# Side-chain swaps in a nanobody against a cyclophilin-like protein

The target was a bacterial cyclophilin-like domain-containing protein.

Target sequence: MQVTIRTAGRSVAVILDDTAIARDFAAFLPLKLELSDYGKVEKIADLPRSLDVAAEAAGYSPATGDVAFYAPWGNLAIFLHEFRYSDGLVRLGRIDAGLDVLAAPGALTVTIEATSVASQTIKGSQT

Starting nanobody (VHH) sequence: DVQLQASGGGSVQAGGSLRLSCVASQNLSTLIPMGWYRQVPGSQRERVALIMGSIIRYAGSVEGRFTISRDNAKNSIYLQMNNLKPEDSAVYYCRALTDTIYWGQGTQVTVSS

Structure prediction before any mutation:
């Protein structure tokens, strides 16, 4: 499933993993969030509820462009850089295009929505 | 559906201790994140401490002084606050993060120099 993050007339393409938690995230889109800087390596925003993590969130080491859920605080996390192993972090997907839109320091108001047609509006590939 | 009752606030002098309690109205799995936030008038609520299963996290300003714990048999979490400072003065709220967010009413902590 594909998701679009929109801010200030710009767009970011996200490809969600084929997982139960990623489908749970998609189920309450569209969503308006304020992303803020955290730890110089990620943008975060609190979600309005917890996602349905399986019995335990095992954690993992995020890569640049990962979109994840940090279960302990209940926040969405978008990684601008790789980071060390983090307990309670669950991957939802990855940014396919437009990571640089999110790289600027400072808070960003975004809308996250399901992409109605796969990839056709994300990239000007037809030009 | 879930009600959270926070208690244990009060006034103490700097260097003192307080223990906050938060009781949930029903049994919550230890995998449900629970924690403490605090708010000074005119500011946003800030994270203080969190517990989810074996995962425990603190704000940097309280690490080493505060200890969060959970007694699942009593549907409760606690915050042991040691070596209190005037800047710890705030209303403390407990939170449970389920398929919705539940907040307690808050308990005032006042630390005088």
């Amino acid at each position: 499933m594909q998701v679009t993050i929109r801010t200030a007339g710009r767009s970011v393409a996200v490809i969600l993993d084929d997982t139960a938690i990623a489908r749970d995230f998609a189920a309450f889109l569209p969503l308006k969030l304020e992303l803020s800087d955290y730890g110089k390596v990620e943008k975060i925003a609190d979600l309005p509820r917890s996602l349905d993590v399986a019995a335990e969130a095992a954690g993992y080491s995020p890569a640049t462009g990962d979109v994840a859920f940090y279960a302990p605080w209940g926040n969405l996390a978008i990684f601008l850089h790789e980071f060390r192993y983090s307990d309670g972090l669950v991957r939802l997907g990855r940014i396919d295009a437009g990571l640089d839109v999110l790289a600027a320091p400072g808070a960003l108001t975004v809308t996250i929505e399901a992409t109605s047609v796969a990839s056709q509006t994300i990239k000007g590939s037809q030009t | 559906d879930v009600q959270l009752q926070a208690s244990g606030g009060g006034s103490v002098q700097a260097g003192g201790s307080l223990r906050l309690s938060c009781v949930a109205s029903q049994n919550l799995s230890t995998l449900i994140p629970m924690g403490w936030y605090r708010q000074v008038p005119g500011s946003q609520r800030e994270r203080v401490a969190l517990i989810m299963g074996s995962i425990i996290r603190y704000a940097g300003s309280v690490e080493g002084r505060f200890t969060i714990s959970r007694d699942n048999a009593k549907n409760s979490i606690y915050l042991q606050m040691n070596n209190l400072k005037p800047e710890d003065s705030a209303v403390y709220y407990c939170r449970a993060l389920t398929d919705t967010i539940y907040w307690g009413q808050g308990t005032q902590v006042t630390v005088s120099s």

Every structure and every effect on binding described here came from computational prediction, not from measurement.

## M52W

M52, in the binder's CDR2 (numbered sequentially, not by an antibody scheme), rested against target A71 and P72. Swapping it for tryptophan was disfavored by the calculation, so the starting design remained the parent sequence. The variant could not be placed on the target with confidence, which hinted that the bulky indole was hard to accommodate in these surroundings.

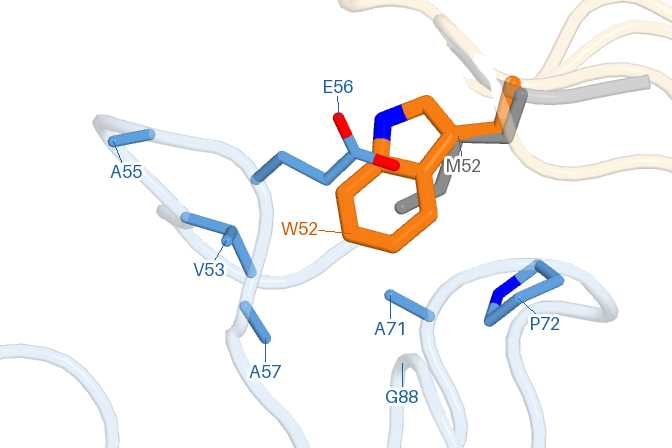
M52W near target V53, A55, E56, A57, A71, P72 and G88, with the old side chain gray, the new one orange and target residues blue. Here and below, any dashes link polar atoms that lie close in one sampled model; the text goes by what most predictions agree on, which may be fewer bonds.

## L50A

L50, also in CDR2, lay against target P72 and W73 and was trimmed to alanine. Predicted affinity increased greatly, and this variant became the parent sequence. A50 touched only W73, while binder R57 gained packing against target Y70. Since a smaller residue did better despite losing a contact, the leucine had probably been crowding the P72/W73 loop and keeping the surfaces from settling together.

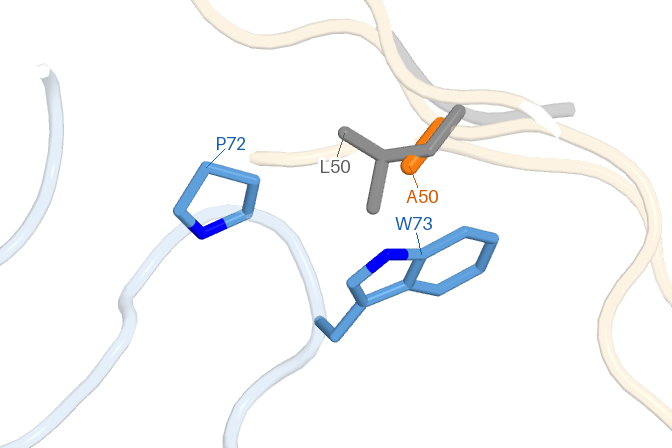
L50A beside target P72 and W73.

## I55Q

I55 in CDR2, which leaned on target P72 and D87, was changed to glutamine. The calculation disfavored the swap, and I55 stayed. Q55 kept the D87 contact and hydrogen-bonded to the backbone of target G88, and binder R57 bonded to the backbone of D87, but position 55 no longer touched P72. The new hydrogen bonds, which have to compete with water, apparently did not repay the lost nonpolar packing on the proline.

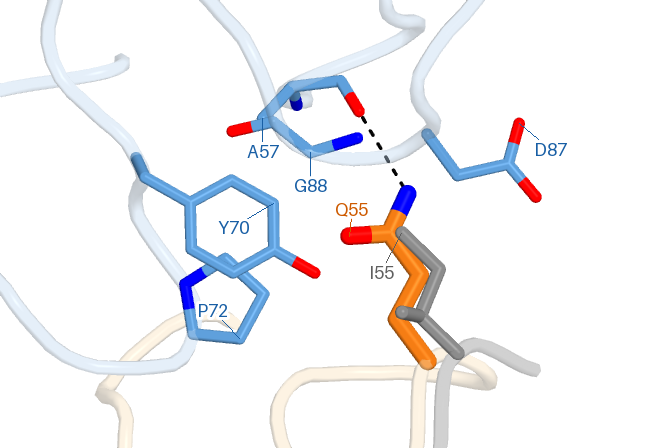
I55Q with target A57, Y70, P72, D87 and G88.

## R95W

R95 in CDR3 donated a hydrogen bond to the backbone of target W73. With tryptophan in its place, predicted affinity decreased sharply, and the swap was dropped. No reliable binding arrangement emerged. A rigid ring probably could not reproduce the bond made from the tip of arginine's long, flexible side chain.

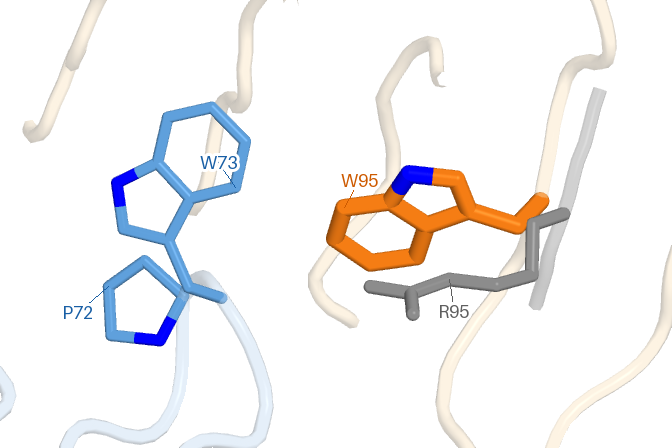
R95W next to target P72 and W73.

## M52W on the L50A background

Binder M52, still in contact with target A71 and P72, was again swapped for tryptophan. This time predicted affinity increased, making L50A/M52W the parent sequence. W52 kept both contacts and extended to target V53, A58 and G88, while P33 in the binder's CDR1 shifted from target P72 to S50.

The broad indole seemed to cover a largely nonpolar patch that methionine only partly reached. The two M52W variants differed only at position 50, so the small alanine probably allowed the fit that tryptophan needed. A rejected swap can be worth retesting once a neighbor has changed.

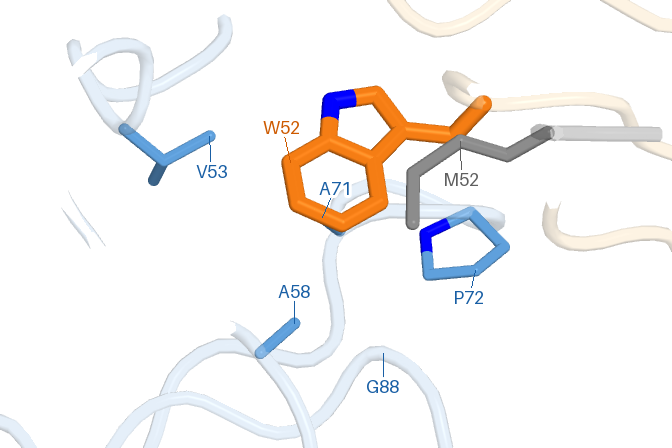
M52W among target V53, A58, A71, P72 and G88.

## L97S

L97 in CDR3, nestled against target R49, S50 and G74, was replaced with serine. The variant was strongly disfavored by the calculation and was discarded. S97 formed a hydrogen bond to the S50 backbone, but the leucine's packing disappeared, as did the main-chain bond between binder T98 and S50. Leucine may have both filled this space and held the loop in position.

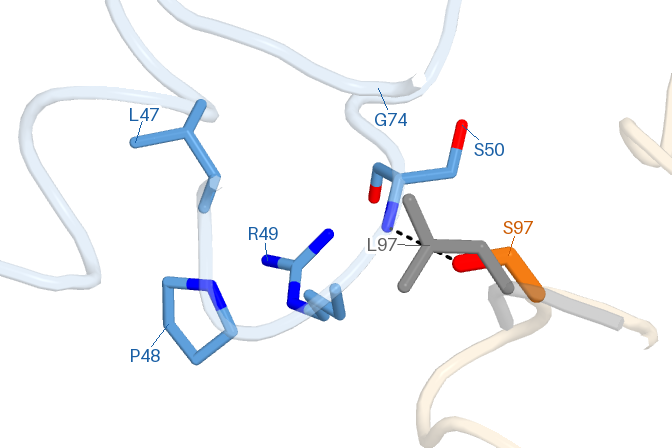
L97S with target L47, P48, R49, S50 and G74.

## D99R

D99 in CDR3 only grazed target P48 and R49. Reversing its charge with arginine decreased predicted affinity, so the aspartate was retained. R99 formed a salt bridge with target D24 but also lay against the positively charged R49. Repulsion between the two arginines plausibly outweighed the new ion pair.

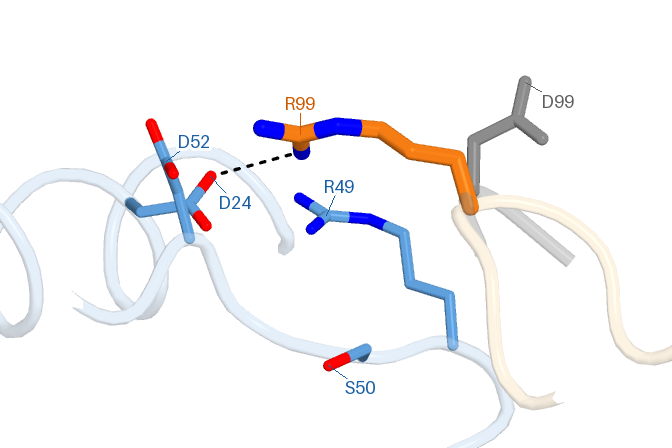
D99R near target D24, R49, S50 and D52.

## T98K

T98 in CDR3, whose backbone hydrogen-bonded to that of target S50, was swapped for lysine. The calculation favored the change, and the parent sequence became L50A/M52W/T98K. K98 kept the same main-chain bond and added no new contact, while binder W52 lost touch with target G88. The contacts did not explain the gain.

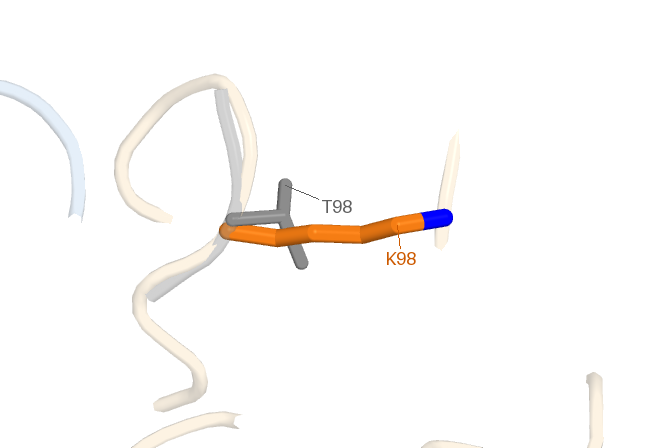
T98K, with no target residue close enough to be drawn.

## W52Q

Binder W52, now covering target V53, A58, A71 and P72, was changed to glutamine. Predicted affinity decreased, and tryptophan was kept. Q52 reached only A71 and P72. Binder S54 picked up hydrogen bonds to target E56, and binder I55 also met that residue, but these additions seemed a poor trade for the indole's coverage of V53 and A58.

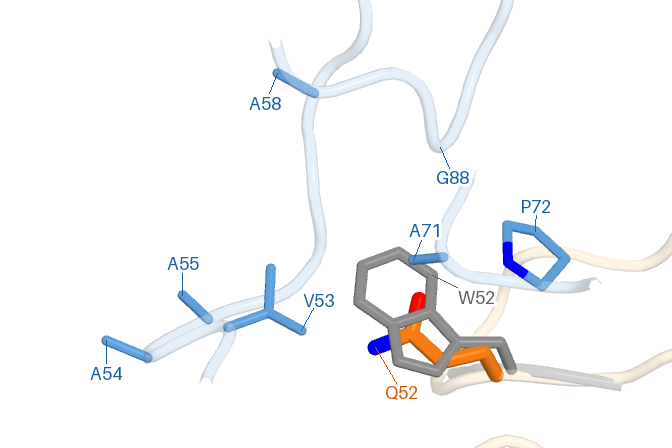
W52Q with target V53, A54, A55, A58, A71, P72 and G88.

## Y58I

Y58 in CDR2 had no consistent contact with the target and was replaced with isoleucine. Predicted affinity was essentially unchanged, and the parent sequence kept its tyrosine. I58 made no lasting contact either, as would be expected for a side chain outside the binding surface.

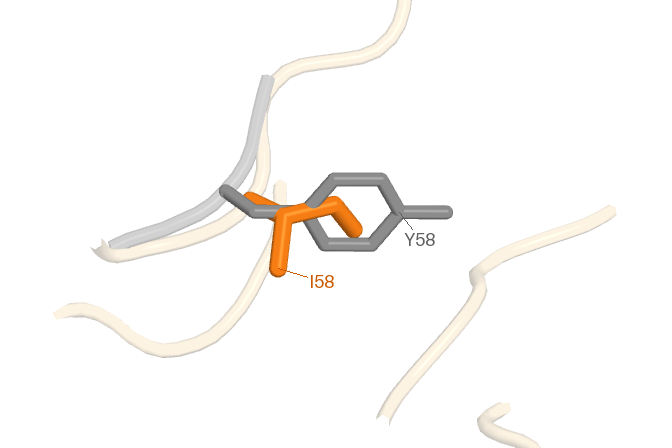
Y58I, with no target residue near enough to show.

## A50L

Binder A50, which touched target W73, was returned to the original leucine. The calculation heavily disfavored the reversion, so alanine stayed. The variant had no convincing docked structure. This echoed the first M52W variant, which also paired L50 with W52, and supported the idea that the interface could not accommodate both large residues around target P72.

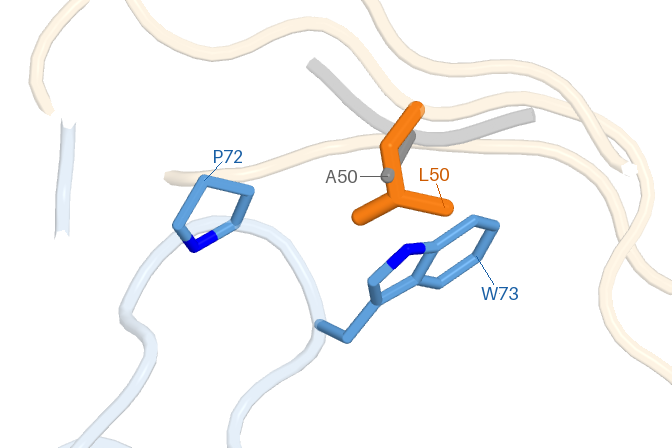
A50L beside target P72 and W73.

## R95F

Phenylalanine replaced binder R95, the hydrogen-bond donor to the target W73 backbone. A large decrease in predicted affinity followed, and the swap was rejected. F95 packed against W73 but could not supply the hydrogen bond, and I101 in CDR3 lost its contact with target P48. Aromatic packing appeared to be no substitute for the polar interaction.

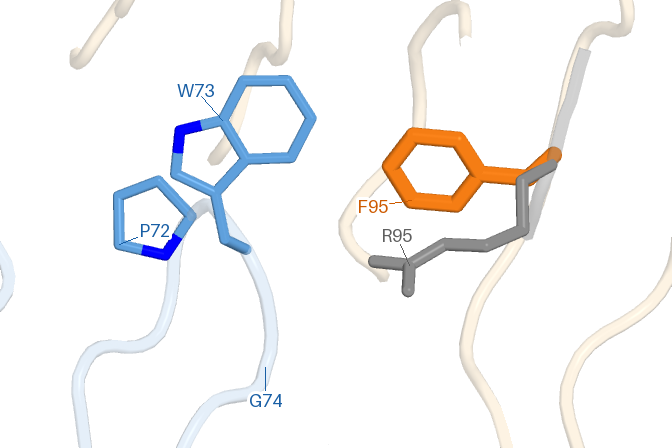
R95F with target P72, W73 and G74.

## L97T

Binder L97, in contact with target R49, S50 and G74, was swapped for threonine. This was disfavored by the calculation and was not carried forward. T97 still met R49 and S50 but fell short of G74, and a new salt bridge between binder R95 and target D46 evidently did not compensate. Threonine preserved more of the packing than serine had, which may explain its milder penalty.

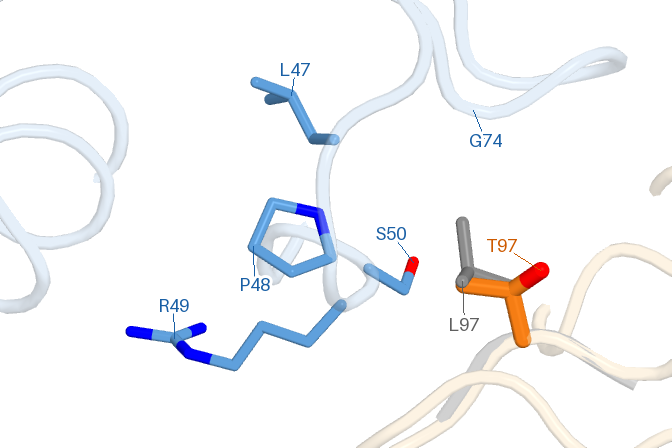
L97T alongside target L47, P48, R49, S50 and G74.

## R57S

R57 in CDR2 hydrogen-bonded to target Y70 and lay along target W73. Shortening it to serine left predicted affinity about level, and the parent sequence was unchanged. S57 touched both aromatic residues and hydrogen-bonded to W73, while binder W52 regained its contact with target G88. One set of interactions seemed to have replaced another of similar worth.

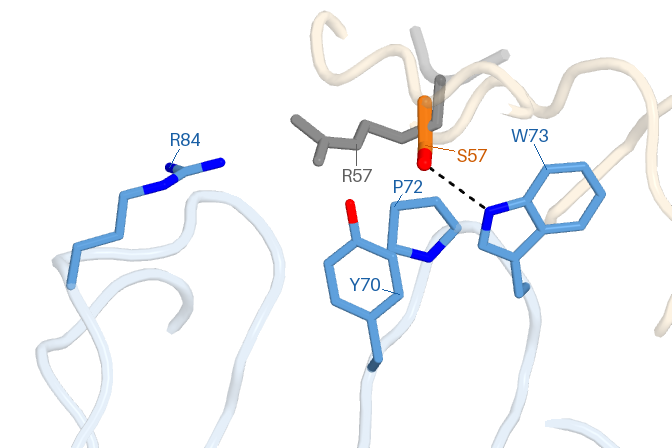
R57S near target Y70, P72, W73 and R84.

## W52M

Binder W52, spread across target V53, A58, A71 and P72, was reverted to methionine. The calculation disfavored this variant, leaving W52 in place. M52 contacted only A71 and P72, and binder P33 moved from target S50 back to P72. Methionine and glutamine both gave up V53 and A58, suggesting that this position rewarded reach and that nonpolar character alone was not enough.

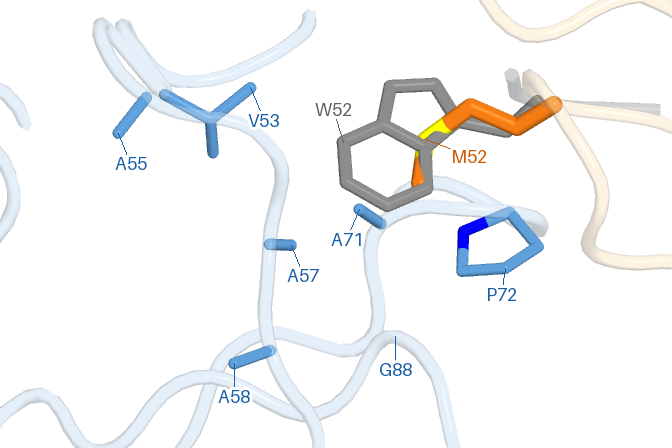
W52M with target V53, A55, A57, A58, A71, P72 and G88.

## D99E

Binder D99, at the fringe of target P48 and R49, was lengthened to glutamate. The calculation showed no real preference, so D99 remained. E99 brushed the same residues just as lightly. Taken with D99R, this suggested that charge mattered more here than a small change in length.

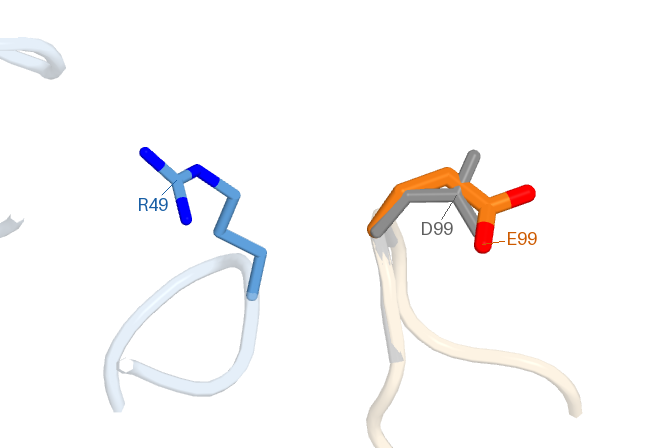
D99E next to target R49.

## R95M

Binder R95, with its bond to the target W73 backbone, was swapped for methionine. Predicted affinity decreased steeply, and arginine was retained. The modelled complex was too uncertain to read contacts from. Methionine is long and flexible but lacks arginine's charge and hydrogen-bond donors, so a similar shape was probably insufficient.

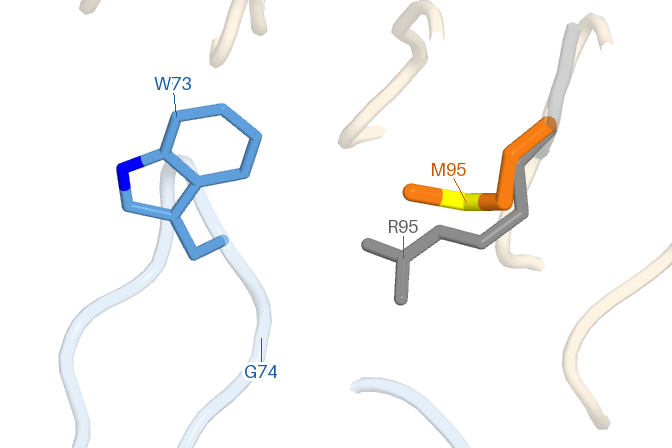
R95M laid onto the parent sequence's pose, with target W73 and G74.

## L97W

Tryptophan took the place of binder L97 against target R49, S50 and G74. The calculation strongly disfavored it, and the parent sequence kept leucine. W97 held all of those contacts and added target L47 and W73, so lost packing could not account for the result. The ring may have been too large to sit there without strain. With serine and threonine also disfavored, the site appeared to suit a medium-sized nonpolar residue.

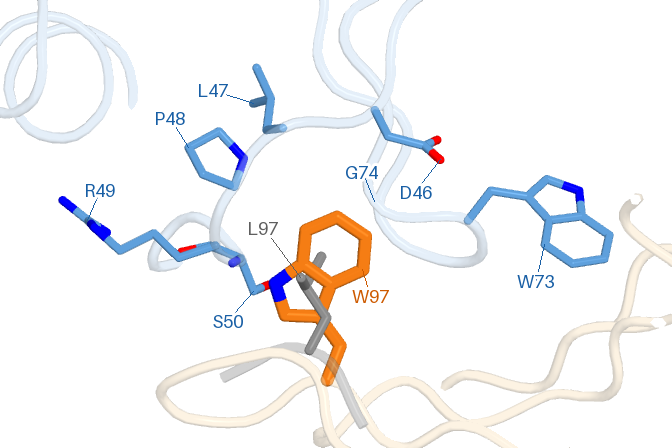
L97W among target D46, L47, P48, R49, S50, W73 and G74.

## R95Q

Binder R95, which reached the backbone of target W73, was changed to glutamine. The result was a large decrease in predicted affinity, and the swap was not adopted. Q95 made no persistent contact with the target. Glutamine can donate hydrogen bonds, but it is shorter and neutral, so the position probably depended on arginine's combination of reach, donors and perhaps charge.

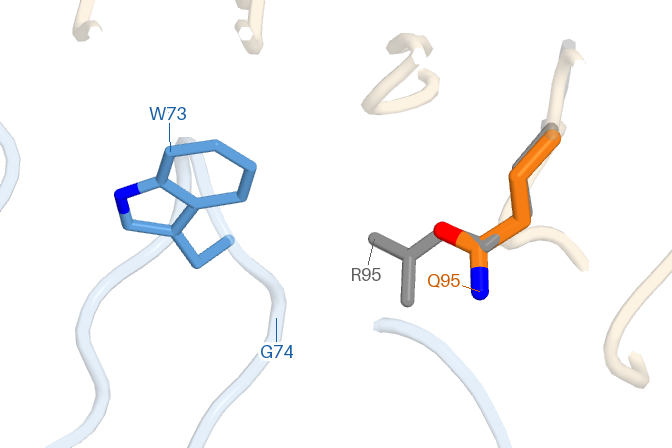
R95Q near target W73 and G74.

## The resulting design and what the target wants

The best design was L50A/M52W/T98K, with a confidently modelled interface and a predicted affinity far above that of the starting nanobody.

Final sequence: DVQLQASGGGSVQAGGSLRLSCVASQNLSTLIPMGWYRQVPGSQRERVAAIWGSIIRYAGSVEGRFTISRDNAKNSIYLQMNNLKPEDSAVYYCRALKDTIYWGQGTQVTVSS

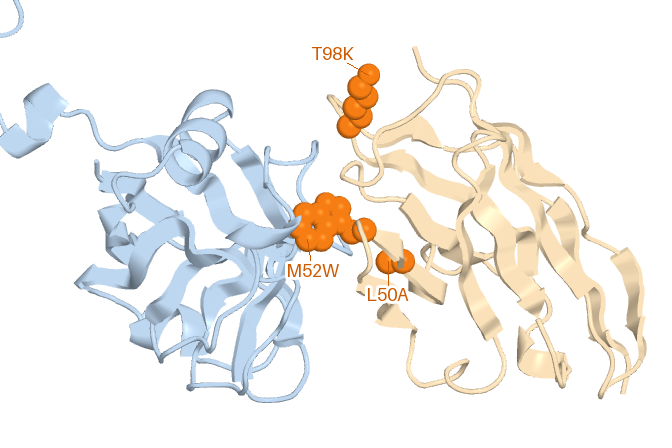
The whole final complex, with the target pale blue, the binder pale orange and the L50A/M52W/T98K side chains as orange spheres.

The predictions favored a binder that closely surrounded the target's P72/W73 loop. In CDR3, that meant arginine at 95 to bond to the W73 backbone and leucine at 97 to fit against target R49, S50 and G74. In CDR2, it meant a small alanine at 50 against W73, a broad tryptophan at 52 over target V53, A58, A71 and P72, and a nonpolar isoleucine at 55 against P72. Lysine was preferred to threonine at 98 for unclear reasons, with both making the backbone bond to target S50.

Binder framework residues Y37 and R47 also lay against W73, and R47 added a salt bridge to target D46 and a hydrogen bond to target N75. Binder P33 and I101 met target S50 and P48, respectively. None of these binder residues was varied, so their preferences remained unknown. R57S, Y58I and D99E were each tolerated without predicted benefit.

The calculation argued against replacing R95, restoring leucine at 50, making 97 small and polar or very bulky, and placing arginine at 99 beside target R49. It also disfavored trading nonpolar packing at 52, 55 or 97 for extra hydrogen bonds.